Engineer: The target is the fluoroacetyl-CoA thioesterase from Eubacteriales, and the binder is a 63-residue minibinder.
Target sequence: MDFGIKEGIKNTMEFTVTHADTADAAGNKGINVLASPVMICWIEQTCLKAVLPLLPEGYDTVGTSFNFLHLAATPVGQKVRVEAELTEVVKGKMLTFEVKVYDEKGKICKGTHGRAVVNREQFFGNL
Starting binder sequence: SKLVIEFTFESLPGSKKFIYFSSLADAFLANKNYAISFSEERVKKDGKDYFKFRVVIFEKEED
No measurement stands behind what follows: the structures are computed models, and each effect on binding is a prediction drawn from them. The first substitution is S22R, in the binder's helix 1. How does it fare?

Analyst: S22R is predicted to impair binding, so the starting design stays the running best. S22 is a small side chain resting against the target's P37. The model can't place R22 with any confidence, so no dependable contact replaces that one. A likely reason is size and charge: arginine is long and positively charged, and proline offers it no charged partner.

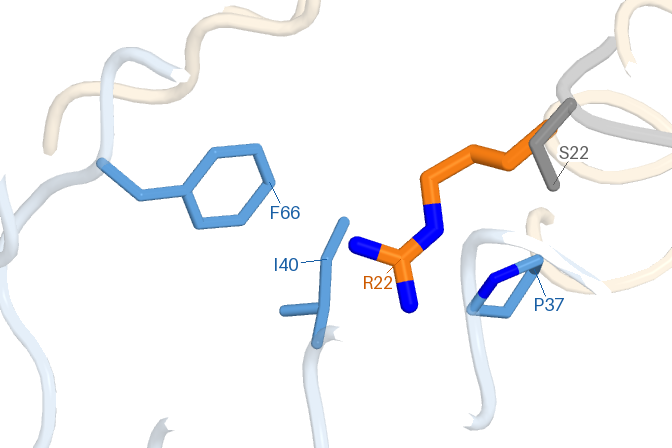
S22R in close-up, with the old side chain in gray, the new one in orange and the target's P37, I40 and F66 in blue. Each close-up shows one of several predicted models, with close polar atoms joined by dashes; the discussion ignores those that don't recur across predictions.

Engineer: Next is I36V, in the binder's strand 2. Does trimming that side chain matter?

Analyst: It is predicted to be tolerated, with no real change, and the running best stays as it is. I36 pairs with the target's H70 through a hydrogen bond between the two backbones, and V36 keeps that bond. Isoleucine and valine are both greasy and differ by a single carbon, which probably explains the small effect. The binder's K32 does end up near the target's K105, a pair of like charges, but without a visible penalty overall.

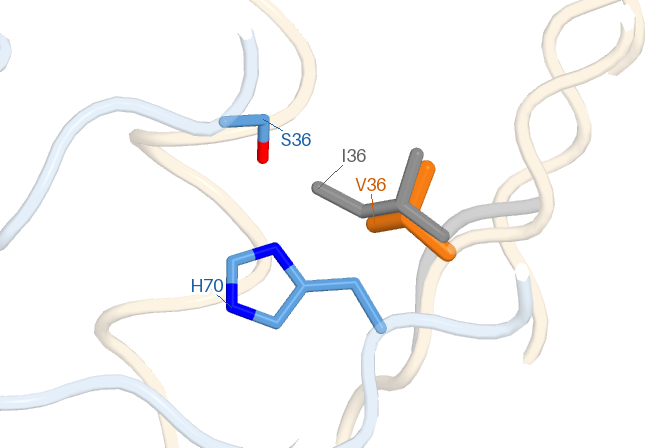
I36V in close-up, with the target's S36 and H70.

Engineer: Now two substitutions at once, F38T + R42W, both in strand 2. Where does the pair land?

Analyst: About level with the running best, by the model, so it isn't carried forward. F38 lies against the target's S36, I40, F66 and H70. T38 loses all of that packing and keeps only the backbone hydrogen bond to F68. At the other position, R42 holds G63 and T64 through hydrogen bonds and also packs on T64. W42 keeps the backbone bond to T64 and the packing there, and adds the target's F123. The binder's S22 also loses its contact with P37. Perhaps the new aromatic contact offsets the lost ones, but the two changes can't be separated here.

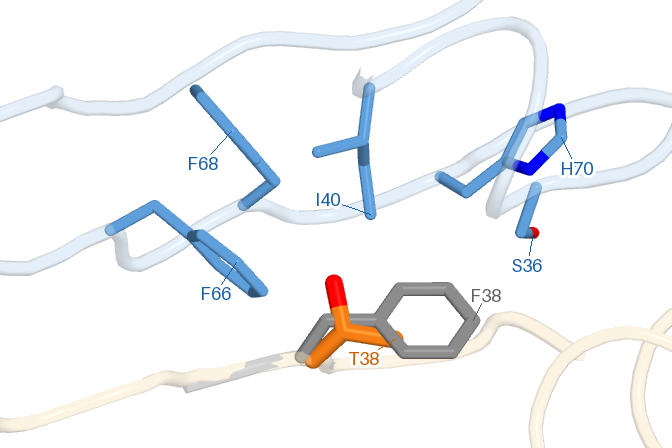
F38T in close-up, with the target's S36, I40, F66, F68 and H70.

Engineer: Back to helix 1, with F18L.

Analyst: This one is less likely to bind, by the model, and the running best is unchanged. F18 spreads over the target's P37, I40 and F66, while L18 reaches only F66. Leucine is greasy too, but it is smaller and has no aromatic ring, so the loss of covered surface is a reasonable explanation.

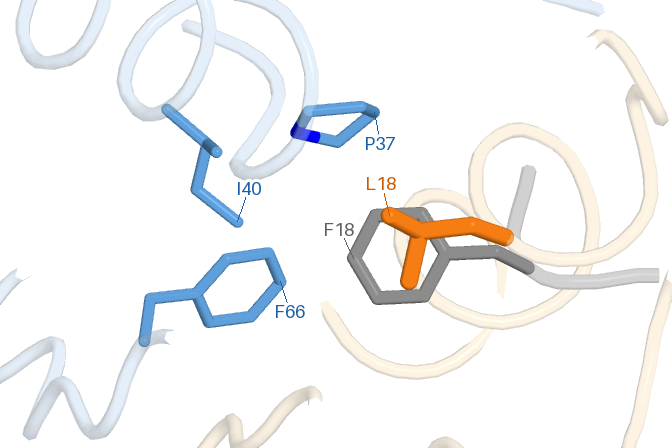
F18L in close-up, with the target's P37, I40 and F66.

Engineer: Another pair in helix 1: L24D + L29H. What does the model make of it?

Analyst: It is predicted to be strongly damaging, and it is set aside. L24 has only a faint contact with the target's N28, whereas L29 packs against H70, L71, A72 and A73. Neither D24 nor H29 is placed confidently, so their new contacts can't be read. Both substitutions put a polar side chain where a greasy one was. L29 had more contact to lose, but this design alone can't say which change does the harm.

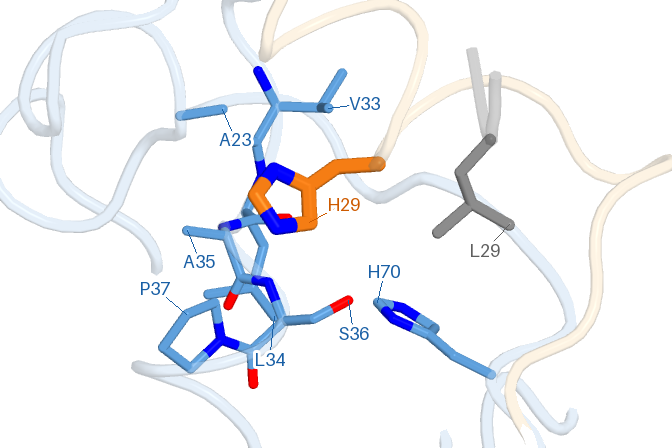
L29H laid onto the pose of the earlier design, with the target's A23, V33, L34, A35, S36, P37 and H70.

Engineer: D26T, also in helix 1, is a single substitution. What happens to binding?

Analyst: Predicted affinity is much higher, and D26T becomes part of the running best. D26 packs on the target's A35 and S36 and makes hydrogen bonds to S36, both to its side chain and to its backbone. T26 keeps both hydrogen bonds and the packing on A35. Nearby, the binder's S23 now touches P37. The listed contacts change too little to account for such a large gain. One possible reason is that threonine can still hydrogen-bond but doesn't bring a negative charge into the interface.

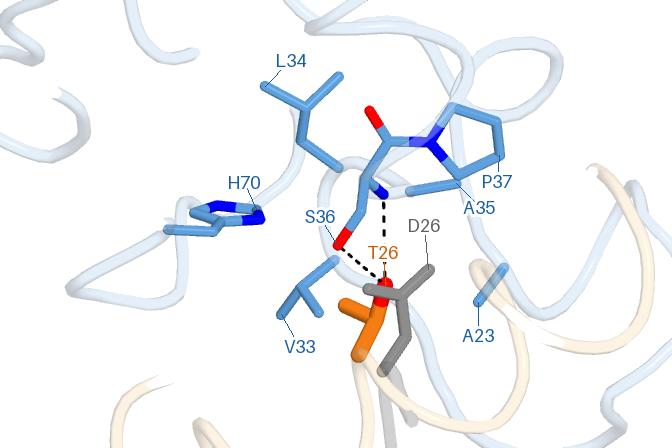
D26T in close-up, with the target's A23, V33, L34, A35, S36, P37 and H70.

Engineer: With T26 in place, the next design changes two neighbors in strand 2, F38L + E41R.

Analyst: The pair is predicted to improve binding, and both substitutions are carried forward. In the T26 design, F38 packs on the target's S36, I40 and H70. L38 keeps S36 and I40 and gives up H70, and the backbone hydrogen bond to F68 survives. E41 and R41 alike only graze T64 and S65. Elsewhere, the binder's S39 gains N67 while its F53 loses F66. Leucine may simply be a better size for this spot, but the reversal of charge at 41 came along with it, so the credit stays shared.

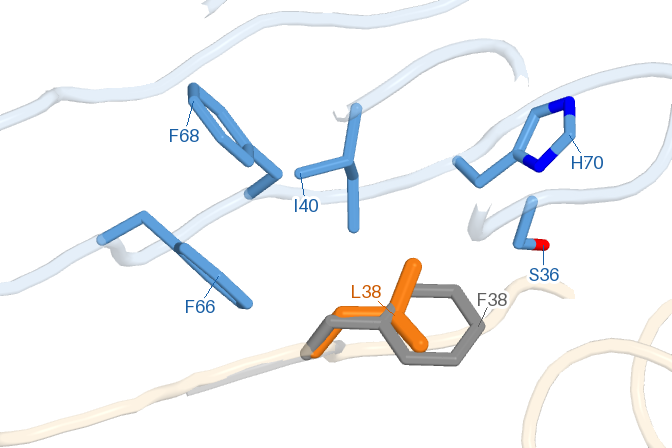
F38L in close-up, with the target's S36, I40, F66, F68 and H70.

Engineer: Then Y34L, near the start of strand 2. Is the aromatic ring needed there?

Analyst: Apparently not: Y34L is predicted to be tolerated, level with the running best, which stays as it was. Y34 only brushes the target's L71, and L34 does the same. The binder's K60 picks up packing on L71, with no clear benefit. A side chain with so little contact probably has little to lose.

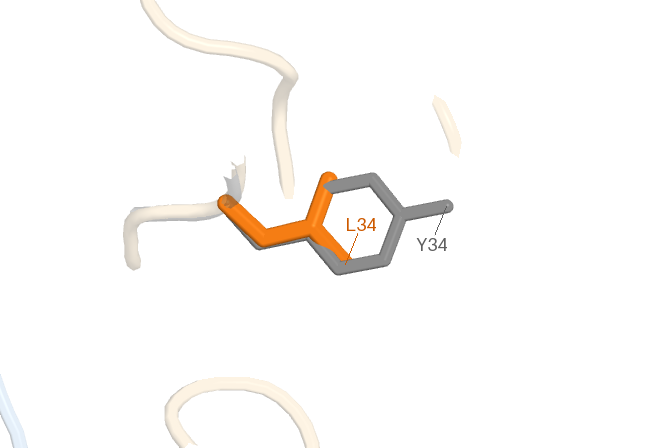
Y34L in close-up, where no target residue is close enough to be drawn.

Engineer: R42P puts a proline into strand 2. Does the model object?

Analyst: It sees no real difference in binding, and the running best keeps R42. That is surprising from the contacts. R42 hydrogen-bonds to the backbone of the target's G63, pairs backbone to backbone with T64 and packs on T64; P42 is left with a slight touch on T64. The binder's F51 now packs on T64, and its E40 is no longer close to the like-charged E44. Those shifts may compensate, but the contacts don't settle it.

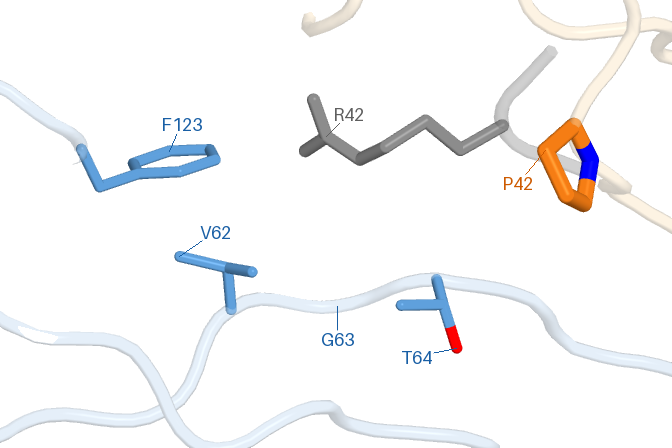
R42P in close-up, with the target's V62, G63, T64 and F123.

Engineer: Next, I36V + L38F, which brings phenylalanine back at 38.

Analyst: The pair is expected to hurt badly, so L38 and I36 both stay. V36 keeps its backbone hydrogen bond to the target's H70. F38 holds S36, I40 and the backbone bond to F68, and even regains H70. Meanwhile, the binder's T26 loses A35 and its S39 loses N67. I36V alone made no real difference in the starting design, so suspicion falls on the bulkier ring at 38, which may crowd its surroundings. That remains an inference, since the two came together.

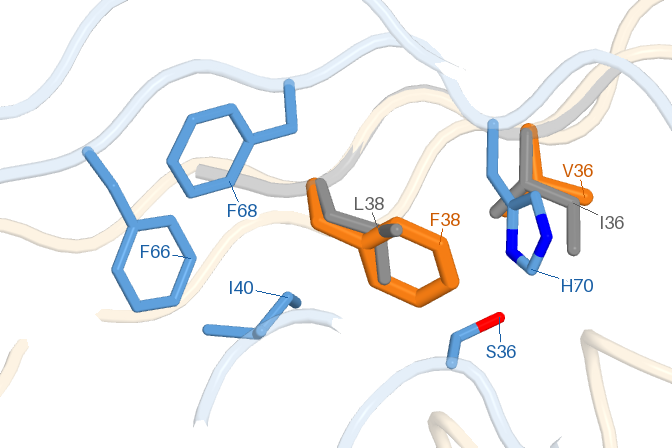
L38F and I36V in close-up, with the target's S36, I40, F66, F68 and H70.

Engineer: L29M + D49L pairs a helix 1 position with one in strand 3. Does it help?

Analyst: No, predicted affinity is lower, and the running best holds. M29 still packs on the target's H70, A72 and A73 but drops L71. D49 had only a slight touch on F123, and L49 has no lasting contact with the target. The binder's E40 also moves out of range of E44. Methionine is greasy like leucine but longer and more flexible, which may suit this site less well, though D49L could share the blame.

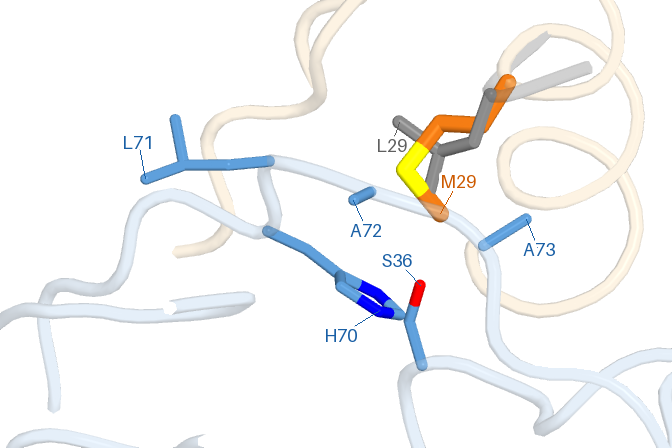
L29M in close-up, with the target's S36, H70, L71, A72 and A73.

Engineer: Now E40D, in strand 2, which keeps the charge and shortens the side chain.

Analyst: It is predicted to impair binding, and E40 stays. E40 packs on the target's F66, pairs with it backbone to backbone, and sits near E44, which has the same charge. D40 keeps the F66 contacts, adds a side-chain hydrogen bond to the backbone of F66 and touches S65. Against that, the neighboring R42 loses its hydrogen bonds to G63 and T64 and its packing on T64. The shorter side chain may not support the local arrangement as well, even though its own contacts look good.

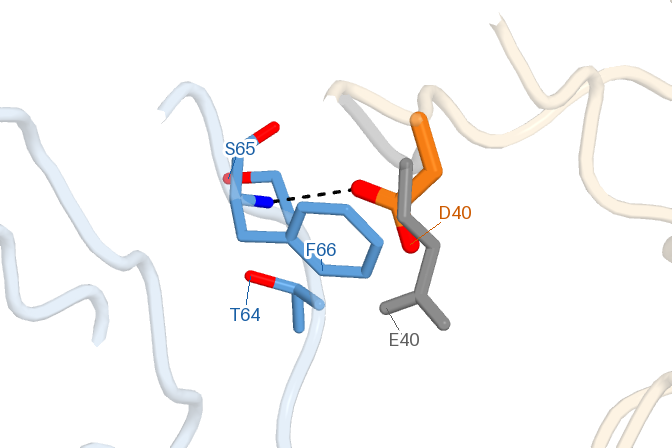
E40D in close-up, with the target's T64, S65 and F66.

Engineer: Position 29 comes up alone this time, as L29Q.

Analyst: L29Q is much less likely to bind, by the model, and it isn't kept. Q29 still packs on the target's H70, A72 and A73 and gains a side-chain hydrogen bond to the backbone of H70, but it loses L71. The binder's T26 gains A23, and E40 is no longer near E44. The new hydrogen bond evidently doesn't make up for the change. Glutamine is polar where leucine is greasy, and that is the likely cost.

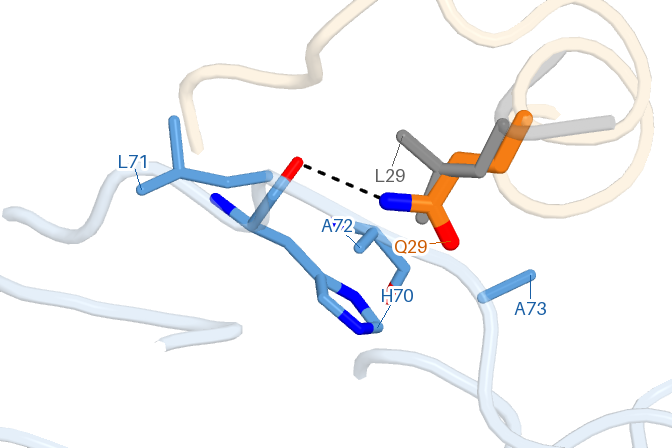
L29Q in close-up, with the target's H70, L71, A72 and A73.

Engineer: The next design joins S23N, in helix 1, to F53R, in strand 3.

Analyst: Together they are predicted to be advantageous, and both enter the running best. S23 packs on the target's A23. N23 packs on P37 instead, and its backbone hydrogen-bonds to N28. The binder's T26 picks up A23, while L24 loses N28. Neither F53 nor R53 has a lasting contact with the target. The larger N23 may account for some of the gain by reaching P37, but F53R could matter in ways the contacts don't show.

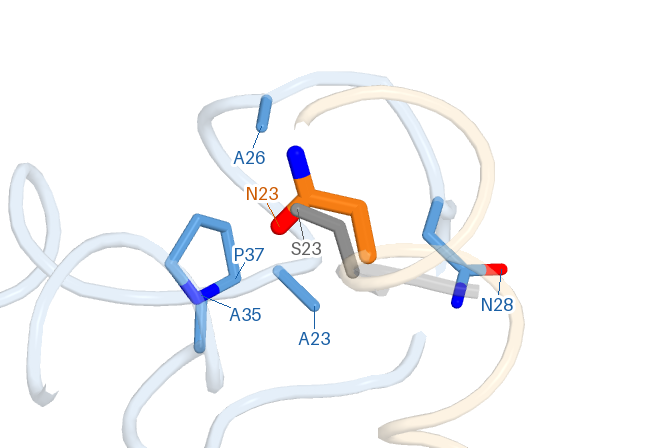
S23N in close-up, with the target's A23, A26, N28, A35 and P37.

Engineer: L38I + R41M returns to strand 2. Is isoleucine as good as leucine?

Analyst: Not in this pairing: the design is predicted to bind less well, and L38 and R41 remain. I38 packs on the target's I40 and F66 but gives up S36, while the backbone hydrogen bond to F68 persists. M41 grazes T64 and S65 just as R41 does. The binder's I19 also loses P37. Leucine and isoleucine are equally greasy but differently shaped, so fit is a plausible cause, with R41M as a possible contributor.

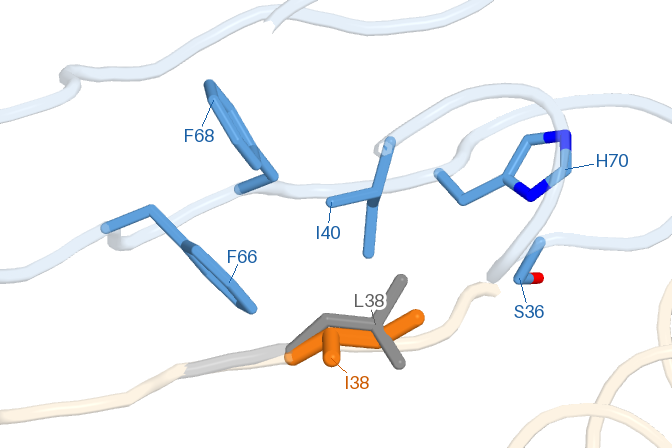
L38I in close-up, with the target's S36, I40, F66, F68 and H70.

Engineer: Y34L is tried once more, now with N23 and R53 present. Does the new background change the answer?

Analyst: It doesn't; the model again finds the two about equal, and Y34 stays in the running best. Either side chain makes only slight contact with the target's L71. Position 34 looks lightly used in both backgrounds.

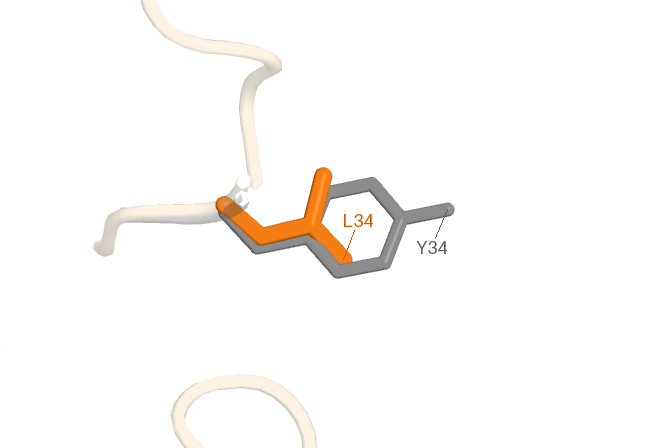
Y34L in close-up in the newer background, where no target residue is close enough to be drawn.

Engineer: And E40D gets the same second look?

Analyst: Here the substitution is predicted to be highly damaging, a larger loss than before, and E40 is kept. E40 again packs on the target's F66 and pairs with its backbone, close to E44. This time D40 can't be placed with confidence, so its contacts explain nothing in detail. Losing length at this position is the common thread between the two results.

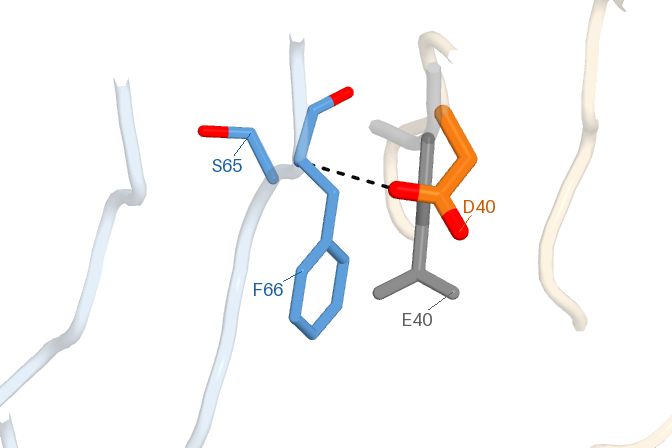
E40D in close-up in the newer background, with the target's S65 and F66.

Engineer: F18Y + D49T keeps an aromatic ring at 18 and changes strand 3 as well. What does the model say?

Analyst: The pair is expected to hurt, and the running best doesn't change. Y18 packs on the target's I40 and F66, just as F18 does. D49 loses its slight touch on F123 when it becomes T49. The contacts barely explain the drop. Tyrosine's added hydroxyl may be unwelcome beside greasy residues, but D49T can't be ruled out.

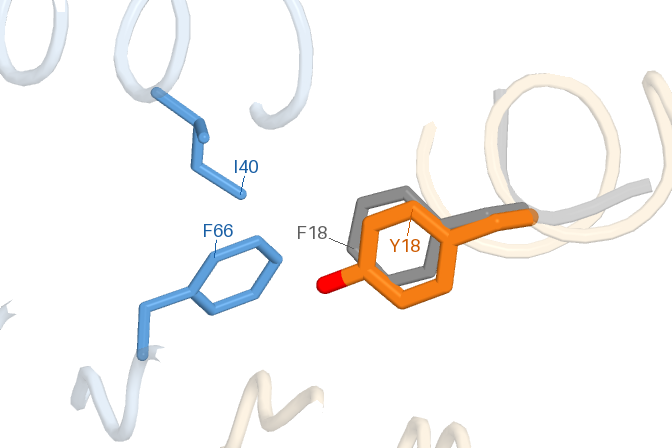
F18Y in close-up, with the target's I40 and F66.

Engineer: Which design stands as the overall best, then?

Analyst: The one carrying S23N + D26T + F38L + E41R + F53R. Its predicted affinity is far higher than the starting design's, and its interface is modelled with confidence. Whether it binds in reality is unknown.
Final binder sequence: SKLVIEFTFESLPGSKKFIYFSNLATAFLANKNYAISLSERRVKKDGKDYFKRRVVIFEKEED

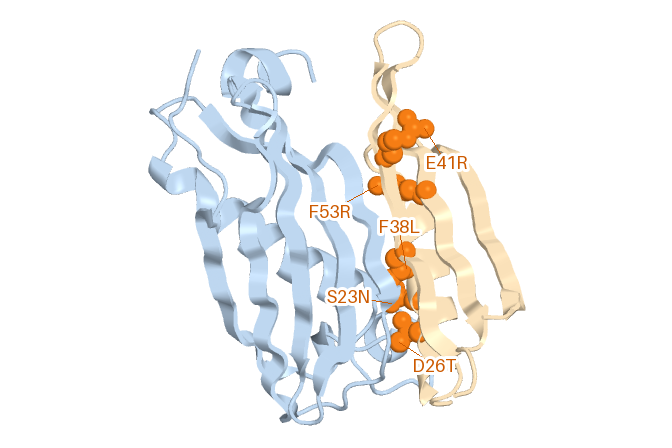
The whole final complex, with the target in pale blue, the binder in pale orange and the side chains that differ from the start as orange spheres.

Engineer: What does this target want from a binder?

Analyst: The predictions favor a greasy face on helix 1 with one well-placed polar contact. Position 18 wants phenylalanine against the target's I40 and F66; leucine alone does worse, and tyrosine does worse in a pair. Position 29 wants leucine against H70, A72 and A73. Glutamine there is very costly by itself, and the designs with histidine or methionine also fall, though each carried a second change. Position 26 favors threonine, which keeps the hydrogen bonds to S36 without aspartate's charge. That is the clearest single gain.

Engineer: And around those positions?

Analyst: Position 22 should stay small beside P37, since arginine is predicted to hurt. Asparagine at 23 looks favorable, but it arrived with F53R. In strand 2, the backbone pairing with F66, F68 and H70 runs through the best design. Within it, position 38 seems to prefer leucine against S36 and I40, ahead of phenylalanine and isoleucine, though every comparison there involved a partner substitution. Position 40 favors glutamate over the shorter aspartate in both backgrounds, despite the nearby like charge of E44.

Engineer: Where is there freedom, and what should be avoided?

Analyst: Y34L is tolerated twice, I36V is tolerated in the starting design, and R42P is tolerated despite its lost hydrogen bonds, so those positions look forgiving. The predictions warn against polar side chains at 29, a long charged one at 22, and a shortened acid at 40. They also warn against judging by contacts alone: L29Q and the first E40D each gain a hydrogen bond and still come out worse.